# Mutating a nanobody against a Hymenobacter STAS/SEC14 domain protein

A methionine on one strand of the target, a STAS/SEC14 domain-containing protein from Hymenobacter, lay directly against the starting nanobody's CDR2 loop. All structures and outcomes here were computed, and none was confirmed by experiment.

Target sequence: MPASFPTSIAEFVEFHYRPEQGVLTGRWLRPVSARELQQSYEALAAARPTRYWLLDLRRRGPASEDDTHWVLTEFVPGLAATLGGRVYLAFLVAAGHLSPEEQATGSPMVLDETAHVRLFTEETTALAWLNGRQHHDSA

Starting nanobody: QVQLVESGGGLVQPGRSLRLSCAASGYRVRYRDKAWYRQAPGKQRELVASIDVFRDAEYADSVKGRFTISRDNGKNTVYLQMNSLKPEDTAVYYCNVGDGEYWGQGTQVTVSS

Structure prediction before any mutation:
């Protein structure tokens, strides 16, 4: 774990960085409060600057509409602006949340100039999507 | 600015299926929780199903196992797949955002022989 990722935050969200792929992974370990959710995103962004994120929501518990709105309309666009490019974010959600057709490619959630966000039920599929985005960008 | 437009209602025989759609427009509703309600003649409007942006869904007991709510976040559209329809499902079905804040005009579903 990098020295900049706070031990208190690590109690409820795991941080991993895959340098070969340039993918930041965050995994919530338990349900979190609104404050803990915001702290998670801020700490992950500070730990490693990258536009390619995998976030495992399967243990995070529910988030309010206000928190979800903050993530998608304020945090993610802010990250894109800070890093100078589009953010690619894969959310890992519980099995059964996607149809069989969607499981192969994920399900688009946000598709605009600041971010492409997709839902996945399998981590290997999410990583394949993120790797494909990096391949396309780094030509 | 917010518009919710339902479609897909109709007259069907018991045991058949229908798929309702609600096309939502407006930035304020794009990532909000979306729901289907229904109102049968002589009854109060009741929640049928709701779904958040991450696809976590809730269902009324009377429809669980027969109805499936889904959403396409890219198209800002929510769907209700209604299988094994019963005469008791006859109602006007309404799309809703924000726990009553925004409503569509409704689409009639009639299940009869």
């Amino acid at each position: 774990m990098p020295a900049s990722f706070p031990t208190s935050i690590a109690e409820f969200v795991e941080f991993h960085y895959r340098p070969e792929q340039g993918v930041l992974t965050g995994r919530w370990l338990r349900p979190v409060s609104a404050r803990e959710l915001q702290q998670s995103y801020e700490a992950l962004a500070a730990a490693r600057p990258t536009r390619y994120w995998l976030l495992d929501l399967r243990r995070r518990g529910p988030a309010s509409e206000d928190d979800t709105h903050w993530v998608l309309t304020e945090f993610v666009p802010g990250l894109a602006a800070t890093l100078g490019g589009r953010v690619y974010l894969a959310f890992l959600v519980a099995a059964g949340h996607l149809s069989p057709e969607e499981q192969a490619t994920g399900s688009p959630m946000v598709l605009d100039e600041t971010a492409h966000v997709r839902l996945f039920t399998e981590e290997t599929t999410a990583l394949a999507w993120l790797n494909g985005r990096q391949h396309h960008d780094s030509a | 600015q917010v518009q919710l437009v339902e479609s897909g209602g109709g007259l069907v025989q018991p045991g058949r299926s229908l798929r309702l759609s609600c096309a939502a427009s407006g930035y304020r509703v794009r990532y909000r929780d979306k729901a289907w309600y229904r109102q049968a003649p002589g009854k109060q409007r009741e929640l049928v199903a709701s779904i958040d942006v991450f696809r976590d869904a809730e269902y009324a007991d009377s429809v669980k196992g027969r109805f499936t709510i889904s959403r396409d976040n890219g198209k800002n559209t929510v769907y209700l797949q209604m299988n094994s329809l019963k005469p008791e499902d006859t109602a006007v079905y309404y799309c809703n955002v924000g726990d009553g804040e925004y409503w569509g005009q409704g689409t009639q579903v009639t299940v009869s022989s």

Numbering is sequential along each chain, without an antibody scheme. In CDR1, Y31 rested on target L72, T73 and V110, while R32 and D33 met target E65. In CDR2, V53 and F54 shared that methionine, M109, and R55 and D56 reached target H97. Each round mutated the parent, meaning the best design so far.

## Round 1: R55Y and G100D

With R55Y and G100D, predicted affinity fell below the parent's. R55 had formed a salt bridge with target E102 and hydrogen bonds to target S107 and the H97 backbone. Tyrosine could not supply that charge, but the variant had no reliable pose. The acid added in CDR3, where G100 had made no lasting contact, may also have mattered.

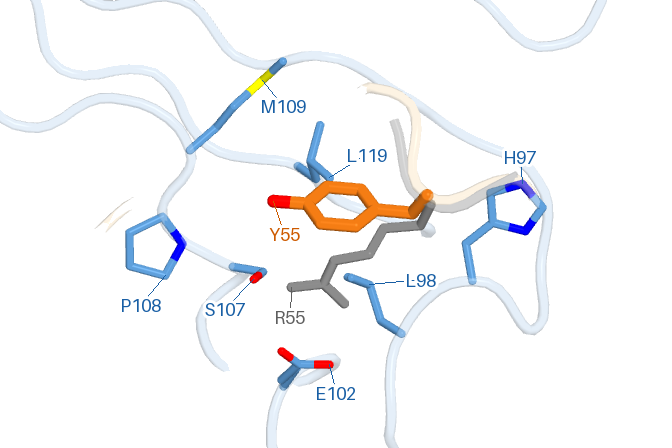
R55Y laid onto the parent's pose near target H97, E102 and S107, with the old side chain gray, the new one orange and target residues blue. In every panel, a dashed line is a polar contact in that particular model; some don't hold up in repeat predictions, and the text doesn't count them.

## Round 2: R30Q and D33S

Grafting R30Q and D33S onto the parent left its modelled grip about the same. In CDR1, S33 kept the backbone hydrogen bond to target E65 and removed a negative charge beside that acid, though it lost the packing. Q30 only grazed target M109 and V110, where R30 had no steady contact. The pair was not kept.

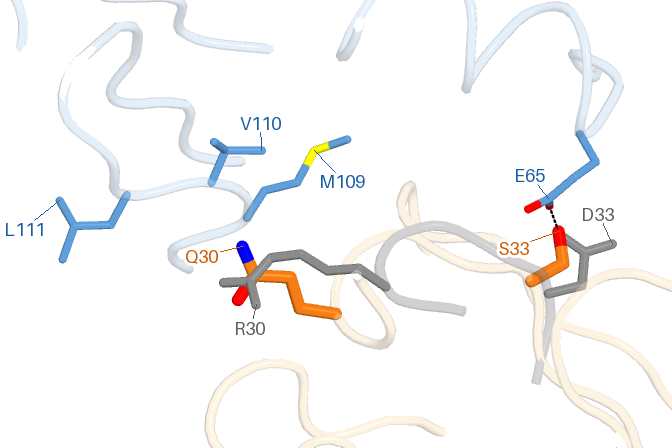
D33S and R30Q with target E65, M109 and V110.

## Round 3: Y31L and R55N

With Y31L and R55N, the complex was predicted to form less readily. Leucine removed the ring lying on target L72, T73 and V110, and neutral asparagine could not form a salt bridge with target E102. No dependable pose emerged, and either loss could have been responsible.

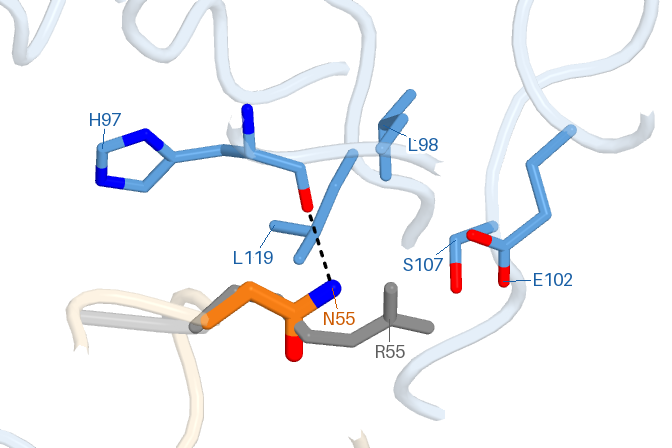
R55N near target H97, E102 and S107.

## Round 4: Y31G and R32K

The Y31G/R32K variant's computed binding was judged worse than the parent's. Glycine left no side chain to cover target L72, whereas lysine preserved the charge that had paired with target E65. Losing the ring seemed the likelier cause, though the pose was too uncertain to check.

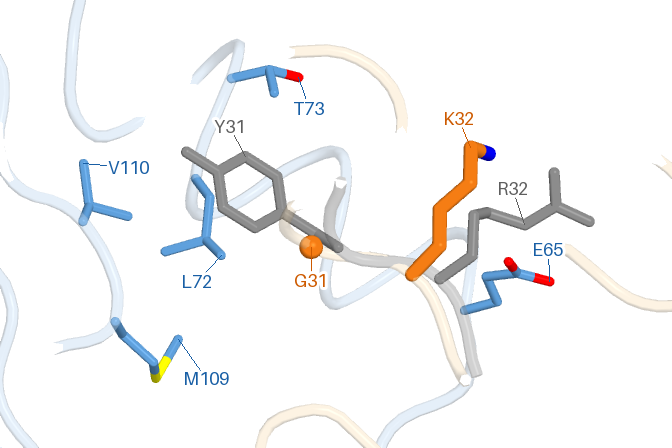
Y31G and R32K near target E65, L72 and T73.

## Round 5: R32N and D56N

Introducing R32N and D56N decreased predicted affinity. R32N removed the positive partner of target E65, and D56N neutralized the residue hydrogen-bonded to target H97. The variant could not be placed confidently, so the lost salt bridge was only a plausible explanation.

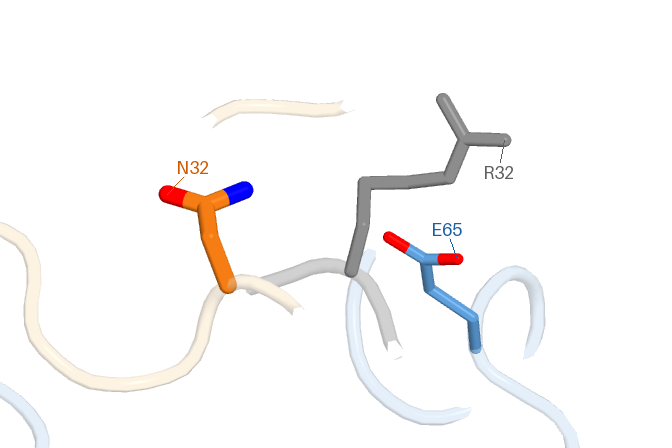
R32N beside target E65.

## Round 6: Y27F and Y31M

Modelled binding strength for Y27F with Y31M was lower than the parent's. Y27, in CDR1, had no stable target contact. Y31M traded a flat ring for a flexible chain, which may have fitted less well against target L72 and T73, but no trustworthy pose showed this.

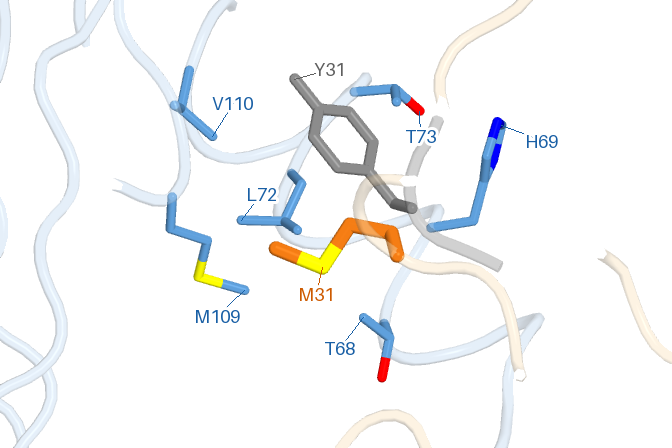
Y31M laid onto the parent's pose near target L72, T73 and V110.

## Round 7: F54N and D56Y

Under F54N and D56Y, computed affinity diminished. F54 had sat among target L57, T68, F91 and M109, a largely nonpolar patch that would probably suit asparagine poorly. D56Y also put a bulky ring where aspartate had bonded to target H97. The variant's position was unresolved.

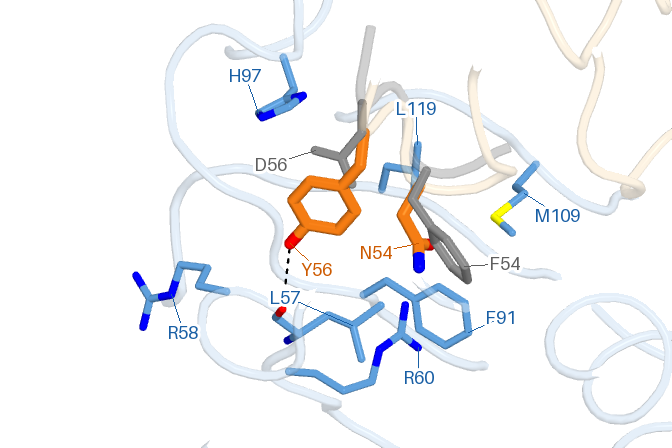
F54N and D56Y near target L57, F91, H97 and M109.

## Round 8: A57T and D99N

Adding A57T and D99N loosened the predicted grip. Neither A57 in CDR2 nor D99 in CDR3 had touched the target consistently, and the variant lacked a credible pose. The contacts did not explain this result.

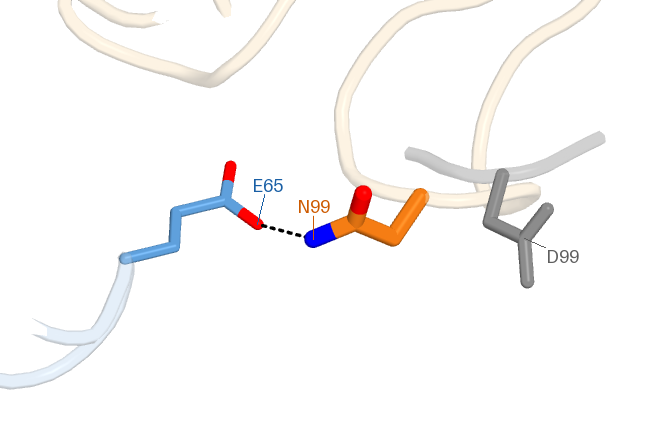
D99N with target E65.

## Round 9: R28K and R55L

With R28K and R55L, the complex was expected to form more readily, and this variant became the parent. Position 28 in CDR1 had no steady contact before or after. L55 gave up arginine's polar bonds and settled against target G96, L98 and L119, suggesting that this position could use a nonpolar surface instead.

The pose shifted too. F54 gained target V93, and in the framework S70 met target H97 while R71 took over the salt bridge to target E102. Y31 lost target V110, and D56 its bond to target H97.

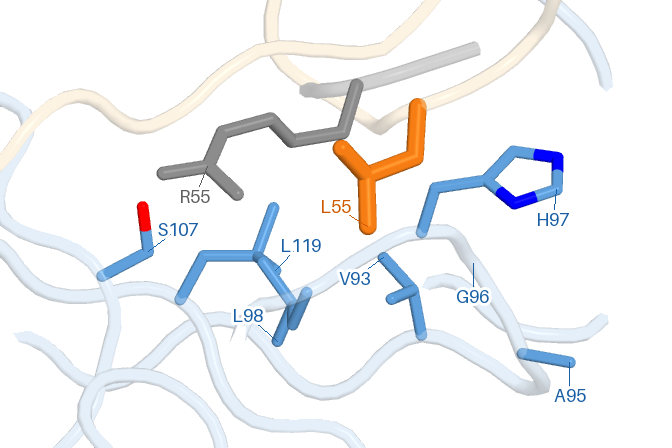
R55L among target G96, L98 and L119.

## Round 10: V53A and A57T

The V53A/A57T variant was judged better in predicted binding and was carried forward. V53 had packed against target M109, whereas A53 only brushed M109 and L119. T57 remained without a steady contact.

The smaller side chain may have let CDR1 settle closer, since R30 gained target P108 and Y31 gained target M109. Binder N73 bonded to target S107, while R71 lost its links to target S107 and E102.

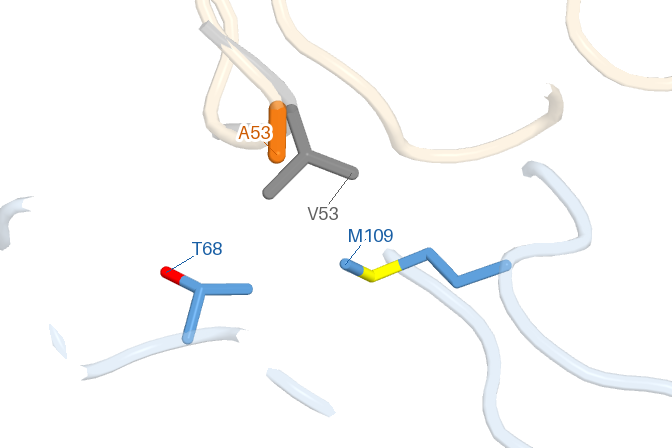
V53A near target T68 and M109.

## Round 11: Y31R and L55I

Introducing Y31R and L55I sharply decreased predicted affinity. Y31 had been hydrogen-bonding to target H69 and packing on H69, L72 and M109, a partly greasy surface where a charge might fit badly. Isoleucine branches nearer the backbone than leucine and may have sat differently against target L98 and L119. No reliable pose distinguished these possibilities.

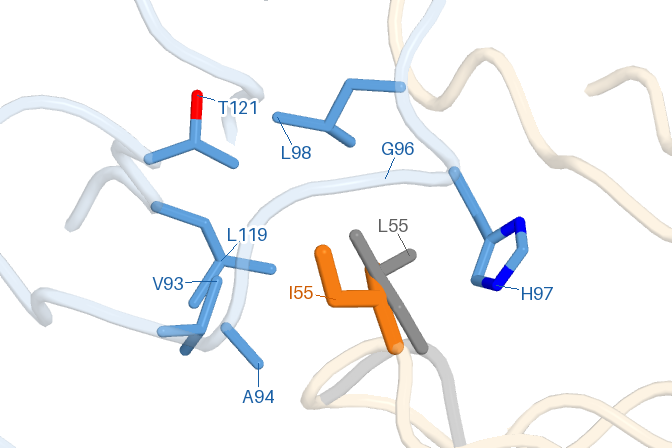
L55I near target G96, L98 and L119.

## Round 12: R30Q and D33S

On the current parent, modelled binding strength with R30Q and D33S was higher, and both were kept. Q30 packed on target P108 and M109 as R30 had. S33 retained the backbone bond to target E65 and added a further hydrogen bond, probably a better arrangement than facing one acid with another.

Y31 picked up target T73. Binder R71 replaced N73 in bonding to target S107, and binder D72 bonded to target S99. This pair had made little difference in round 2, so its value apparently depended on the intervening changes.

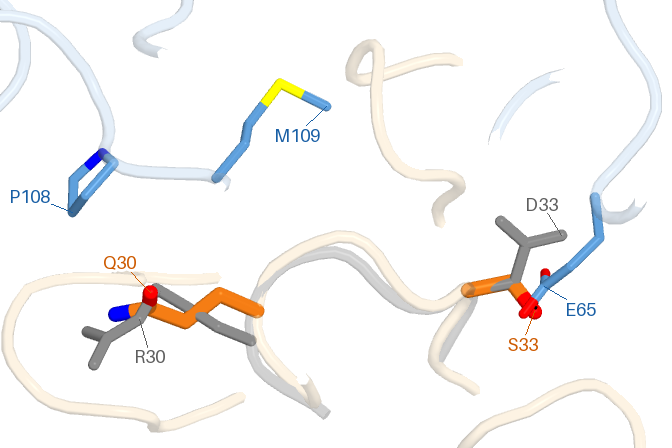
R30Q and D33S with target E65, P108 and M109.

## Round 13: Y31L and R32N

With Y31L and R32N, computed affinity dropped far below the parent's. L31 kept target L72 and M109 but lost H69 and T73. N32 scarcely reached target E65, ending the salt bridge, and Q30 left target P108. CDR1 appeared to have lost support on both sides.

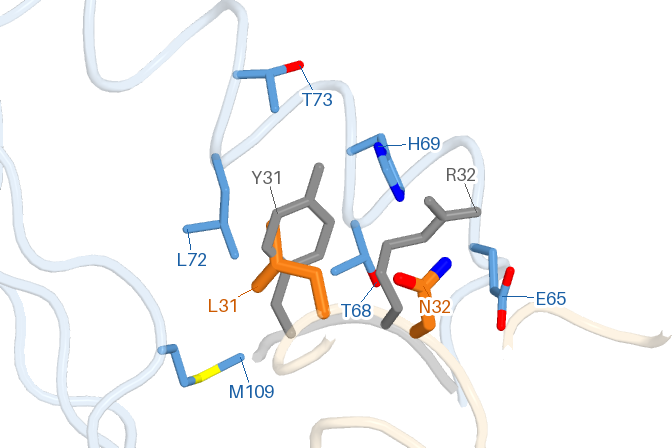
Y31L and R32N near target E65, H69, L72 and M109.

## Round 14: Y31L and L55M

Grafting on Y31L and L55M greatly loosened the modelled grip. L31 again missed target H69 and T73, and Q30 lost target P108. M55 held target L98 and L119 but not G96. Gains elsewhere, including binder S70 against target H97, evidently did not compensate.

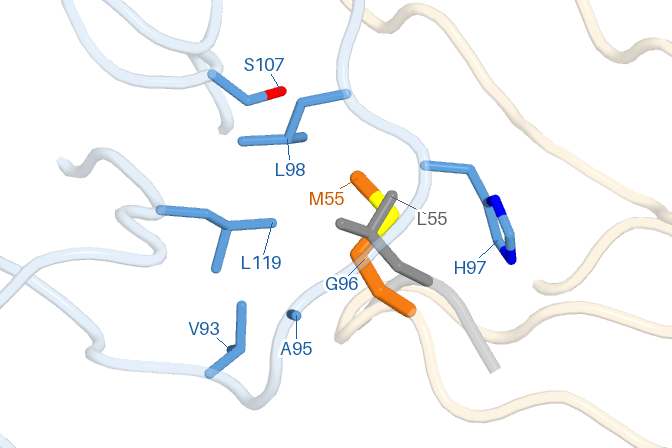
L55M near target G96, L98 and L119.

## Round 15: Y31E and R32Y

With Y31E and R32Y, the complex was predicted to form far less readily. E31 only skimmed target L72, T73, M109 and V110, as might be expected of an acid on a mostly nonpolar surface. Y32 had no lasting contact in place of the salt bridge to target E65, and Q30 again lost target P108.

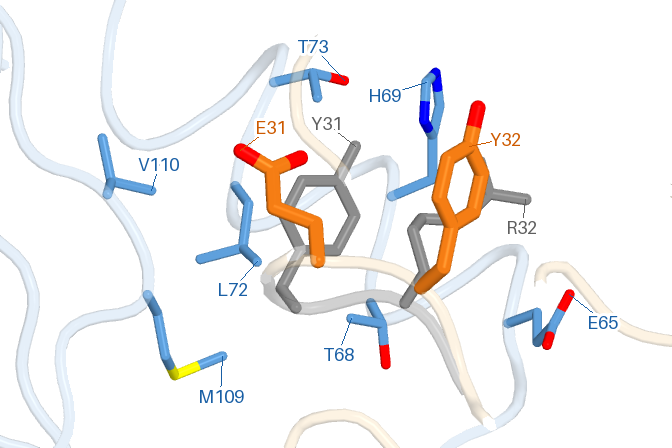
Y31E and R32Y near target E65, L72 and M109.

## Round 16: K28P and Y31L

The K28P/Y31L variant's computed binding was judged far worse. In the parent, K28 had formed a salt bridge with target D112, which proline could not make. L31 again held only target L72 and M109, and Q30 lost target P108. The recurring pattern implicated the missing tyrosine, although Y31L was never tested alone.

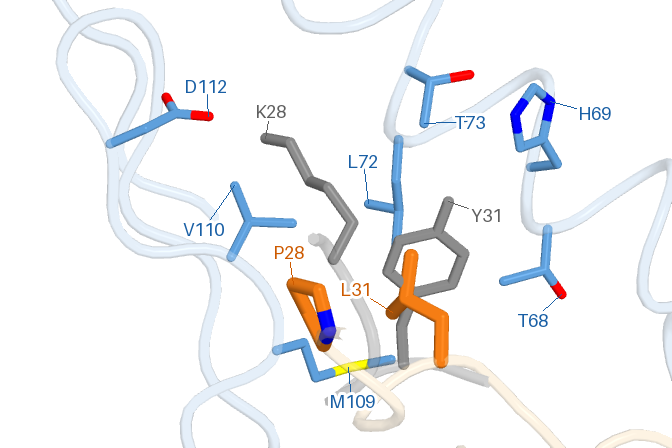
Y31L and K28P near target H69, L72, M109 and D112.

## The resulting design

The round 12 design was the best overall, carrying R28K, R30Q, D33S, V53A, R55L and A57T. Its predicted binding was far better than the starting nanobody's, with moderate confidence in the interface.

Final sequence: QVQLVESGGGLVQPGRSLRLSCAASGYKVQYRSKAWYRQAPGKQRELVASIDAFLDTEYADSVKGRFTISRDNGKNTVYLQMNSLKPEDTAVYYCNVGDGEYWGQGTQVTVSS

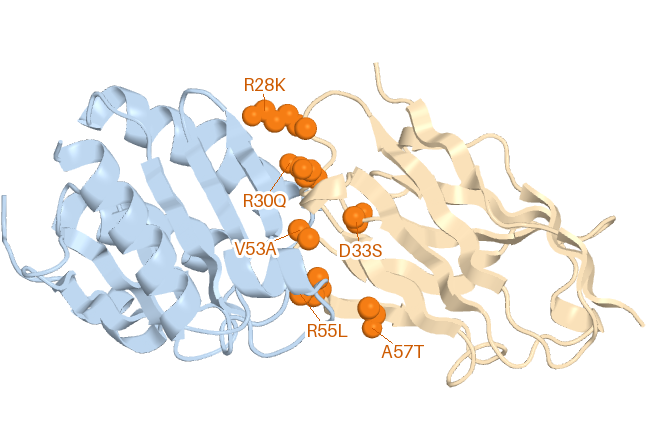
The whole final complex, with the target pale blue, the binder pale orange and side chains that differ from the start as orange spheres.

## What this target wants from a binder

The predictions favored tyrosine at binder position 31, packing on target L72, T73 and M109 while hydrogen-bonding to H69. In CDR2 they favored an aromatic F54 against target L57, F91, V93 and M109, leucine at 55 against target G96, L98 and L119, and a small residue at 53.

Around this core, they favored R32 and a small, neutral S33 facing target E65, Q30 on target P108, and K28 near target D112. Framework residues 71 to 74 added polar contacts with target S99, E102, S107 and the P108 backbone.

The changes to avoid were replacing Y31, removing the charge at 32 and making 54 polar. Variants with tyrosine, asparagine, isoleucine or methionine at 55 also fared worse. Because mutations always came in pairs, each single-position preference remains an inference.